# Tuning a nanobody against an XRE family regulator

The surface this nanobody covers is mainly helical, a stretch of aromatic and aliphatic side chains bordered by charged residues and loops. It belongs to an XRE family transcriptional regulator from Paenibacillaceae, and the sequence shown may be one domain of that protein.

Target: MNRFAEGEIIINEEEFYIWLGQYLKGLRMSKKWTQSQLCSRYHLSRSSLSNIELGRHHLSAFALYKLLRILDEPFVLTLKTMTSTE

Starting nanobody: QVQLQESGGGLVQAGGSLRLSCAASGTISGANMMGWYRQAPGKEREFVATILGNVVTFYADSVKGRFTISRDNAKNTVYLQMNSLKPEDTAVYYCAVEEIIRGSGYTPETYWGQGTQVTVSS

The two are predicted to dock like this:
């Protein structure tokens, strides 16, 4: 059971990246893109994308941002500490 | 092993609605998505909708706004509510469970139901 998707916090790095990989795969499937079609837009090998979707490869924040942009998914950050940090 | 049983297919006139159900039995041991694919005569099987957990949903563009996927984790059952049906929705609809089996290498596994026929007449 993916606790993150049900409002629980994922406290295991492995579980987080498995969930993230499945999420990215879902976005790709929604566009009817093959892995090769996504890779051609992101300059990524198909094997690397496969590892990402399986949770084997742990994306950097910038790589994730770029992937989400290509997949037309908003990347929203909550800035909680810049103006009222108490 | 996961065994999948679809129900709810049938014949309906264009503009009508159907609700598909798929019950999973056996052990789902990994992180998973449950969803639906379809295959029309002479065409490849295509993605329709899937749900990650029971909240995050994904849809093919051709069904977005007309179909709704939902999941009851307690019953290990996924549902596809199909509204505003069109003749081009005619296909065999397959339930699928996609999971990543933990162990060396994170092995992907996909389990398929036998399919249920949906026919939309004009």
């Amino acid at each position: 059971m993916n606790r993150f998707a049900e409002g629980e916090i994922i406290i295991n790095e492995e579980e987080f990246y498995i969930w993230l990989g499945q999420y990215l795969k879902g976005l790709r499937m929604s566009k009817k893109w093959t892995q090769s079609q996504l890779c051609s837009r992101y300059h990524l090998s198909r094997s690397s994308l496969s590892n990402i979707e399986l949770g084997r490869h742990h994306l950097s924040a910038f790589a994730l941002y770029k992937l989400l942009r290509i997949l037309d998914e908003p990347f929203v950050l909550t800035l909680k500490t810049m103006t009222s940090t108490e | 092993q996961v065994q999948l049983q679809e129900s709810g297919g049938g014949l309906v006139q264009a503009g009508g609605s159907l609700r598909l159900s798929c019950a999973a039995s056996g052990t789902i041991s990994g992180a998973n998505m449950m969803g639906w694919y379809r295959q029309a005569p002479g065409k490849e099987r295509e993605f329709v909708a899937t749900i990650l957990g029971n909240v995050v949903t994904f849809y093919a563009d051709s069904v977005k706004g007309r179909f709704t996927i939902s999941r009851d984790n307690a019953k290990n059952t996924v549902y596809l509510q199909m509204n505003s049906l069109k003749p081009e929705d005619t296909a065999v609809y397959y339930c699928a469970v996609e999971e990543i089996i933990r162990g060396s290498g994170y092995t992907p596994e996909t389990y398929w139901g036998q399919g249920t026929q949906v026919t939309v007449s004009s």

All structures and outcomes here come from computation, with no affinity measured. Numbering runs sequentially along each chain rather than following an antibody scheme. Mutations are always in the nanobody, and each step was built on and compared with the running best, initially the starting design.

## 1. L52→I + V56→L + F58→E

These CDR2 residues all touched target Y23, with L52 also against target W19 and Q22, and F58 against target G26 and L27. Predicted binding was far weaker, and no reliable pose emerged. Putting a carboxylate on this largely nonpolar patch may have been costly, though the mutations were not tested separately.

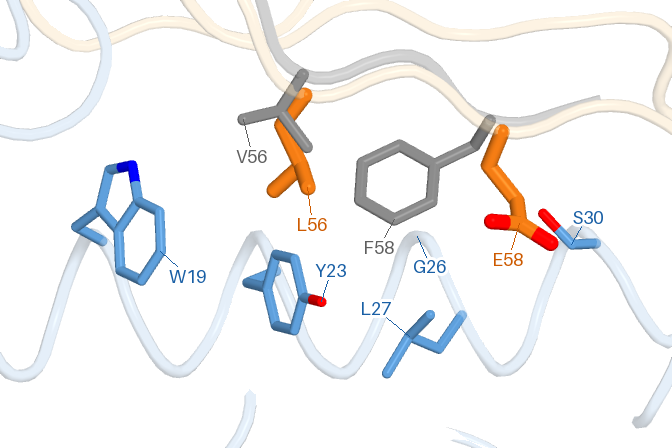
F58→E and V56→L overlaid on the earlier pose near target W19, Y23 and L27, with old side chains gray, new ones orange and target residues blue. The close-ups each come from a single predicted structure, whose polar contacts are dashed; only those that persist from model to model count as bonds in the text.

## 2. M33→R

M33 in CDR1 rested against target Q22. The mutation was predicted to impair binding severely and left the pose uncertain. Arginine may have been too large here, or repelled by nearby target K25.

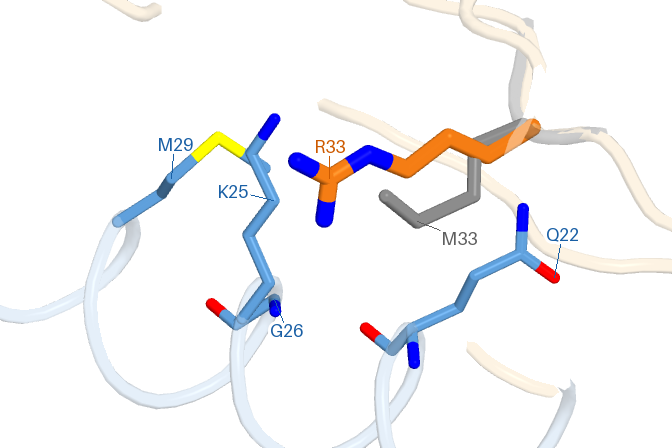
M33→R overlaid on the earlier pose near target Q22, K25 and M29.

## 3. A31→H + E98→Q + I100→Y

The backbone of A31 in CDR1 hydrogen-bonded to target Q22. In CDR3, E98 formed a salt bridge with target K25, and I100 touched target I18, Q22 and L54. The variant came out far behind in the prediction. Without a dependable pose, crowding by the new rings was only a possible explanation.

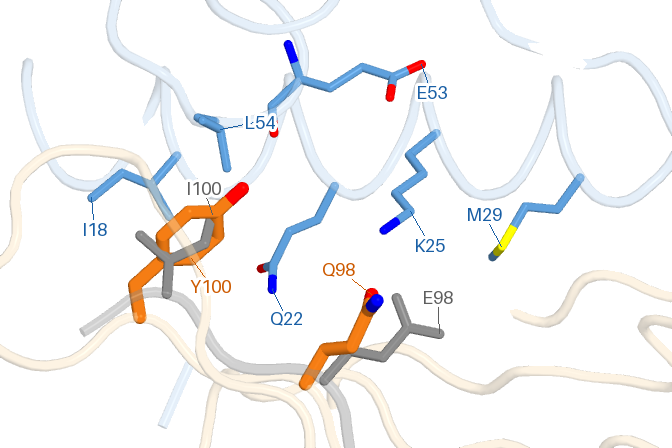
I100→Y and E98→Q overlaid on the earlier pose near target I18, Q22, K25 and L54.

## 4. N54→Y + P108→E

N54 in CDR2 lay against target E6, and P108 in CDR3 against target L54. The predicted effect was positive, and both mutations entered the running best. E108 formed a salt bridge with target K25, while Y54 found no consistent partner and M33 lost touch with target Q22. The new charge pair was the likeliest benefit, although it was not isolated.

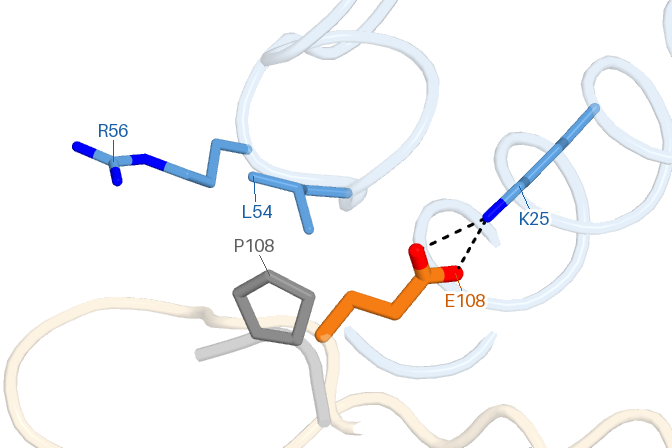
P108→E with target K25, L54 and R56.

## 5. N32→Q + G53→P

N32 in CDR1 only grazed target Q22, and G53 in CDR2 had no regular contact. The pair was predicted to destabilize the complex. Q32 stayed peripheral, P53 gained packing and a backbone hydrogen bond with target W19, and A31 lost its bond to target Q22. Proline may have strained the loop, offsetting the added contacts.

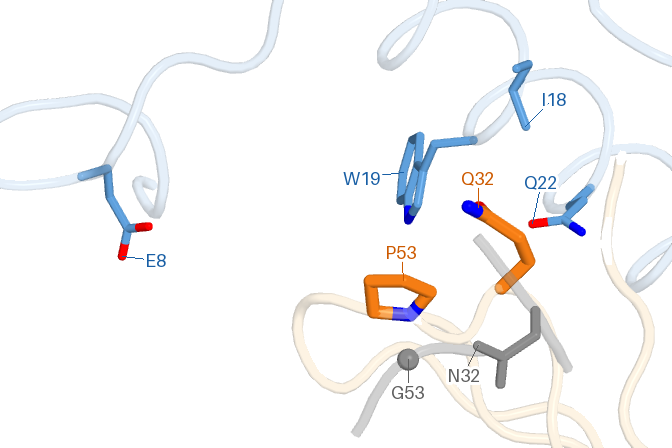
G53→P and N32→Q with target W19 and Q22.

## 6. V56→R + F58→Y + Y106→R

V56 and F58 covered the patch around target Y23. Y106 in CDR3 hydrogen-bonded to target E14 and lay across target I18, L54, G55 and R56. Predicted binding fell sharply, with no trustworthy pose. The arginines may have suited these partly nonpolar sites poorly.

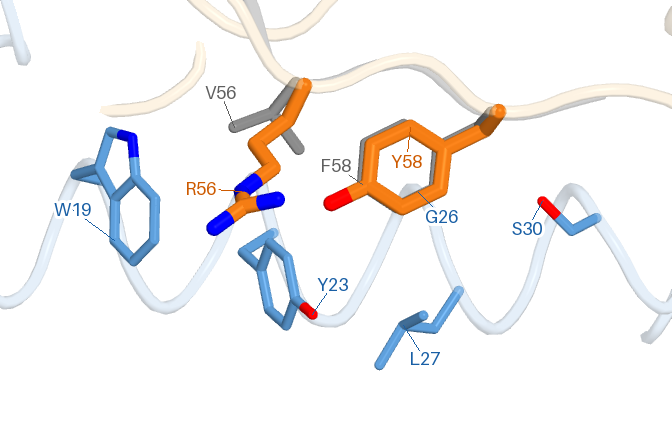
F58→Y and V56→R overlaid on the earlier pose near target Y23, G26 and L27.

## 7. G53→N + F58→M + Y59→N

G53 had no steady partner, F58 sat on target Y23, G26 and L27, and Y59 brushed target S30. The predicted effect was strongly negative. M58 kept the same neighbors, N53 reached target F4 and W19, and the N59 backbone bonded to target S30. As in step 5, replacing G53 coincided with losing the bond from A31 to target Q22, suggesting that the glycine helped the loops settle.

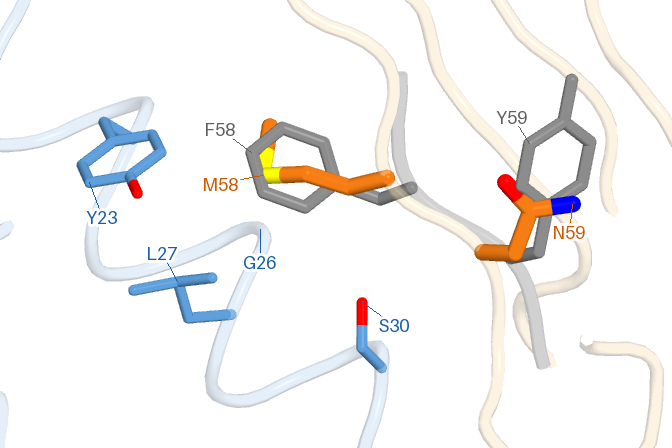
F58→M and Y59→N with target Y23, G26, L27 and S30.

## 8. Y106→F

Y106 hydrogen-bonded to target E14 and packed from target I18 across to R56. Predicted binding was essentially unchanged, so tyrosine stayed. F106 retained the packing and made a backbone hydrogen bond to target R56 but lost the bond to target E14, implying that the hydroxyl contributed little.

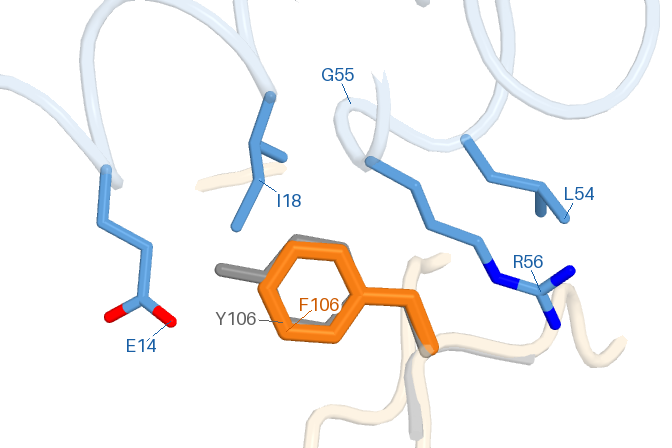
Y106→F with target E14, I18, L54 and R56.

## 9. F58→Y + Y106→W

F58 lay by target Y23, G26 and L27, and Y106 spanned target E14, I18 and the loop around G55. This variant came out behind in the prediction. Y58 added a hydrogen bond to the backbone of target Y23, while W106 lost the target E14 bond and I18 packing. Either larger side chain may have fitted less well.

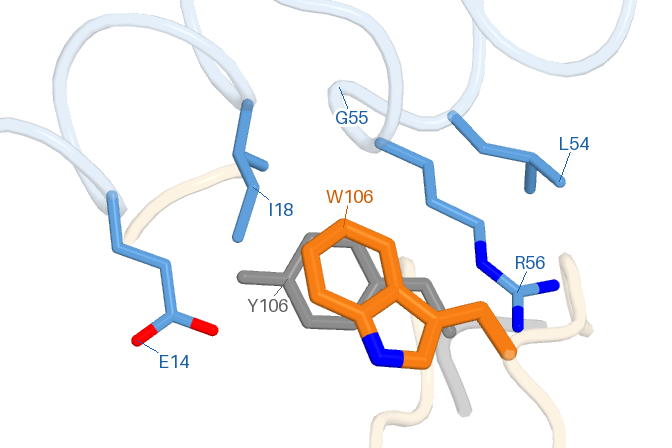
Y106→W with target E14, I18, L54 and R56.

## 10. V56→T + F58→W

Both original residues touched target Y23, with F58 extending over target G26 and L27. The pair was predicted to destabilize the complex greatly. Those contacts survived and W58 also reached target S30, so the contacts did not explain the loss.

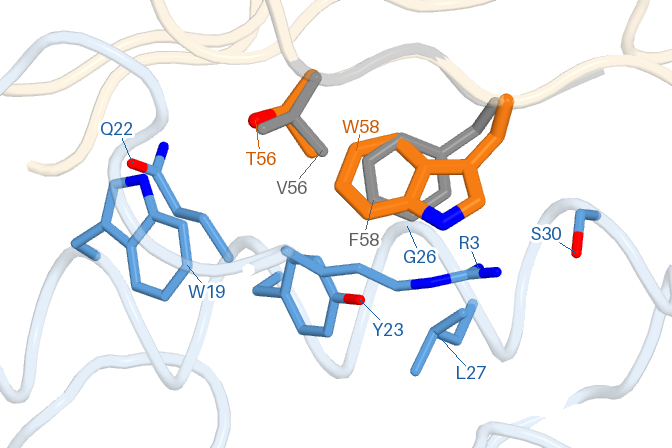
F58→W and V56→T with target Y23, G26, L27 and S30.

## 11. A31→I + V56→N + E98→Y

A31 offered a backbone hydrogen bond to target Q22, V56 touched target Y23, and E98 paired with target K25. Together the mutations were predicted to improve binding, and all joined the running best. I31 packed against target E15, I18 and W19, N56 stayed on target Y23, and Y98 and framework Y37 met target M29. Added nonpolar packing probably outweighed the lost polar bonds, especially with E108 available to pair with target K25, but no mutation could be credited alone.

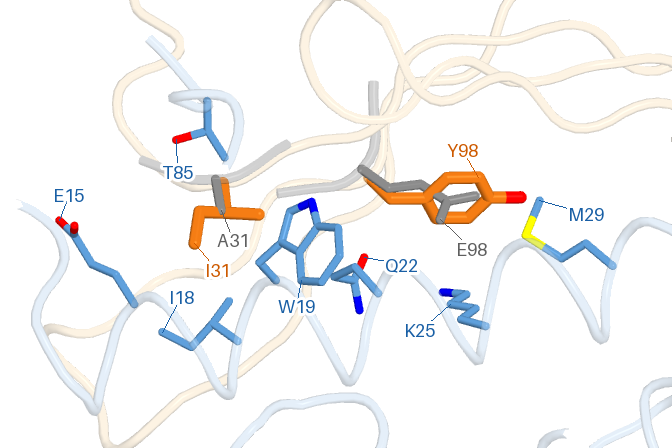
A31→I and E98→Y with target E15, I18, W19, K25 and M29.

## 12. G30→R

G30 in CDR1 made no lasting contact. The predicted effect was neutral, and glycine was retained. R30 hydrogen-bonded to the backbone of target I9 and formed a salt bridge with target E15, but the nanobody's R102 lost its own bridge to that glutamate. One arginine apparently just replaced another.

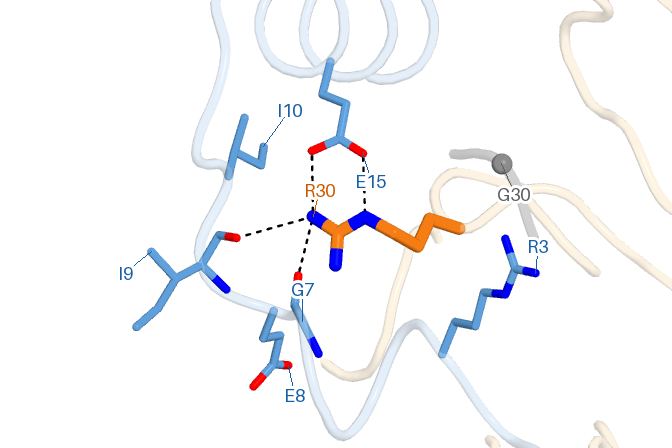
R30 and the earlier nanobody's G30 overlaid in the new pose near target I9 and E15.

## 13. L52→F + F58→R

L52 nestled against target W19, Q22 and Y23, and F58 against target Y23, G26 and L27. Predicted binding was much weaker, and the pose was unreliable. Extra bulk at 52, charge at 58, or both may have disrupted this patch.

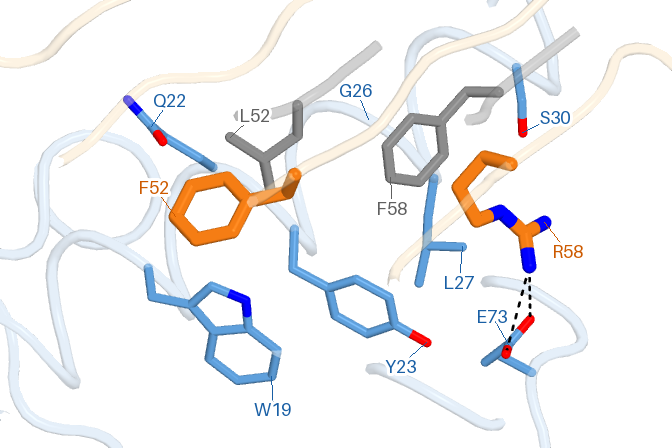
F58→R and L52→F with target W19, Q22, Y23 and L27.

## 14. N32→L + L52→P

N32 had no stable contact, whereas L52 engaged target W19, Q22 and Y23. The variant finished far behind in the prediction. L32 found no partner and P52 kept only target Q22, while contacts from I31, I100 and Y106 also slipped. Losing leucine's reach to the aromatic rings plausibly loosened the wider interface.

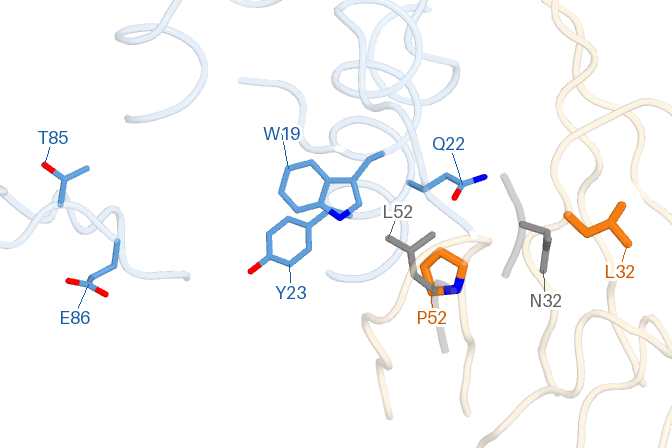
L52→P and N32→L with target W19, Q22 and Y23.

## 15. S29→F + I31→L + N56→L

S29 in CDR1 had no regular partner, I31 touched target E15, I18 and W19, and N56 touched target Y23. The combination was predicted to impair binding heavily. No convincing pose remained to show why, though greater hydrophobicity evidently was not enough.

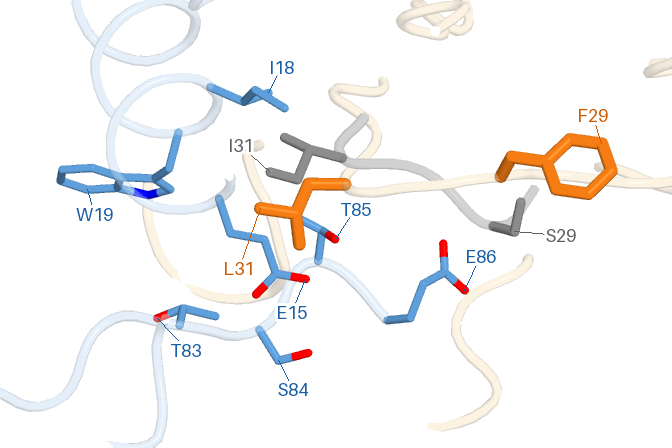
I31→L and S29→F overlaid on the earlier pose near target E15, I18 and W19.

## 16. Y106→N

Y106 covered target E14, I18, L54, G55 and R56, hydrogen-bonding to E14 and, through its backbone, to R56. Predicted binding was stronger, and this variant became the running best. N106 gave up the ring's packing, kept the backbone bond to target R56 and added a hydrogen bond to the backbone of target L54. A compact amide seemed to suit this loop better than the aromatic rings tried.

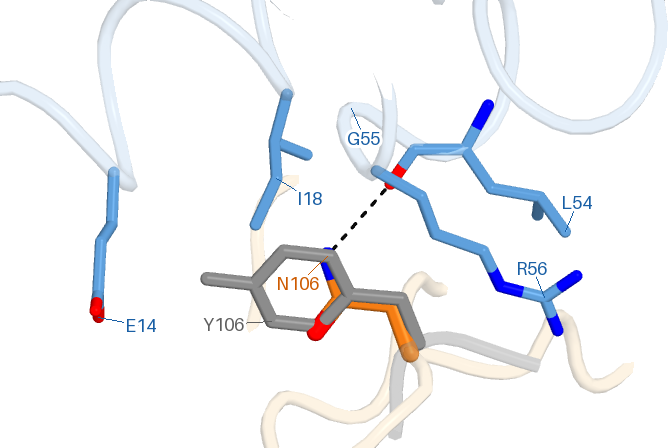
Y106→N with target E14, L54, G55 and R56.

## The final design

The best design overall carried A31→I + N54→Y + V56→N + E98→Y + Y106→N + P108→E. Its interface was modelled with confidence, and its predicted binding was far stronger than that of the starting nanobody.

Final nanobody: QVQLQESGGGLVQAGGSLRLSCAASGTISGINMMGWYRQAPGKEREFVATILGYVNTFYADSVKGRFTISRDNAKNTVYLQMNSLKPEDTAVYYCAVYEIIRGSGNTEETYWGQGTQVTVSS

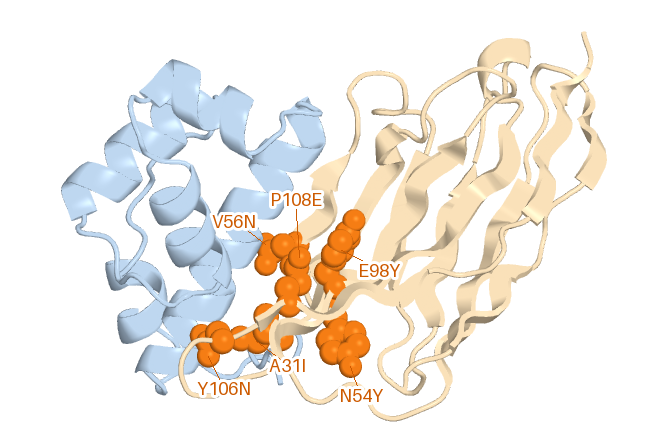
The final complex, with the target pale blue, the nanobody pale orange and side chains that differ from the start shown as orange spheres.

## What this target wants from a binder

The predictions favored nonpolar cover along the target's helical face: I31 and I100 around target I18, L52 on target W19 and Y23, F58 over target Y23, G26 and L27, M33 by target Q22, and Y37, F47 and Y98 on target M29. Every variant replacing L52, F58 or G53 fell behind, although each carried other mutations too.

Around that core, the favored design paired opposite charges: E108 with target K25, E46 with target K32, and R102 with target E14 and E15. At the target's L54 to R56 loop, the predictions preferred backbone hydrogen bonding, from G105 and a small polar N106, to aromatic bulk.

The predictions argued against arginine at 33 and, less directly, against charge or extra bulk at 52 and 58. They also gave no reward for a new salt bridge that merely displaced an existing one.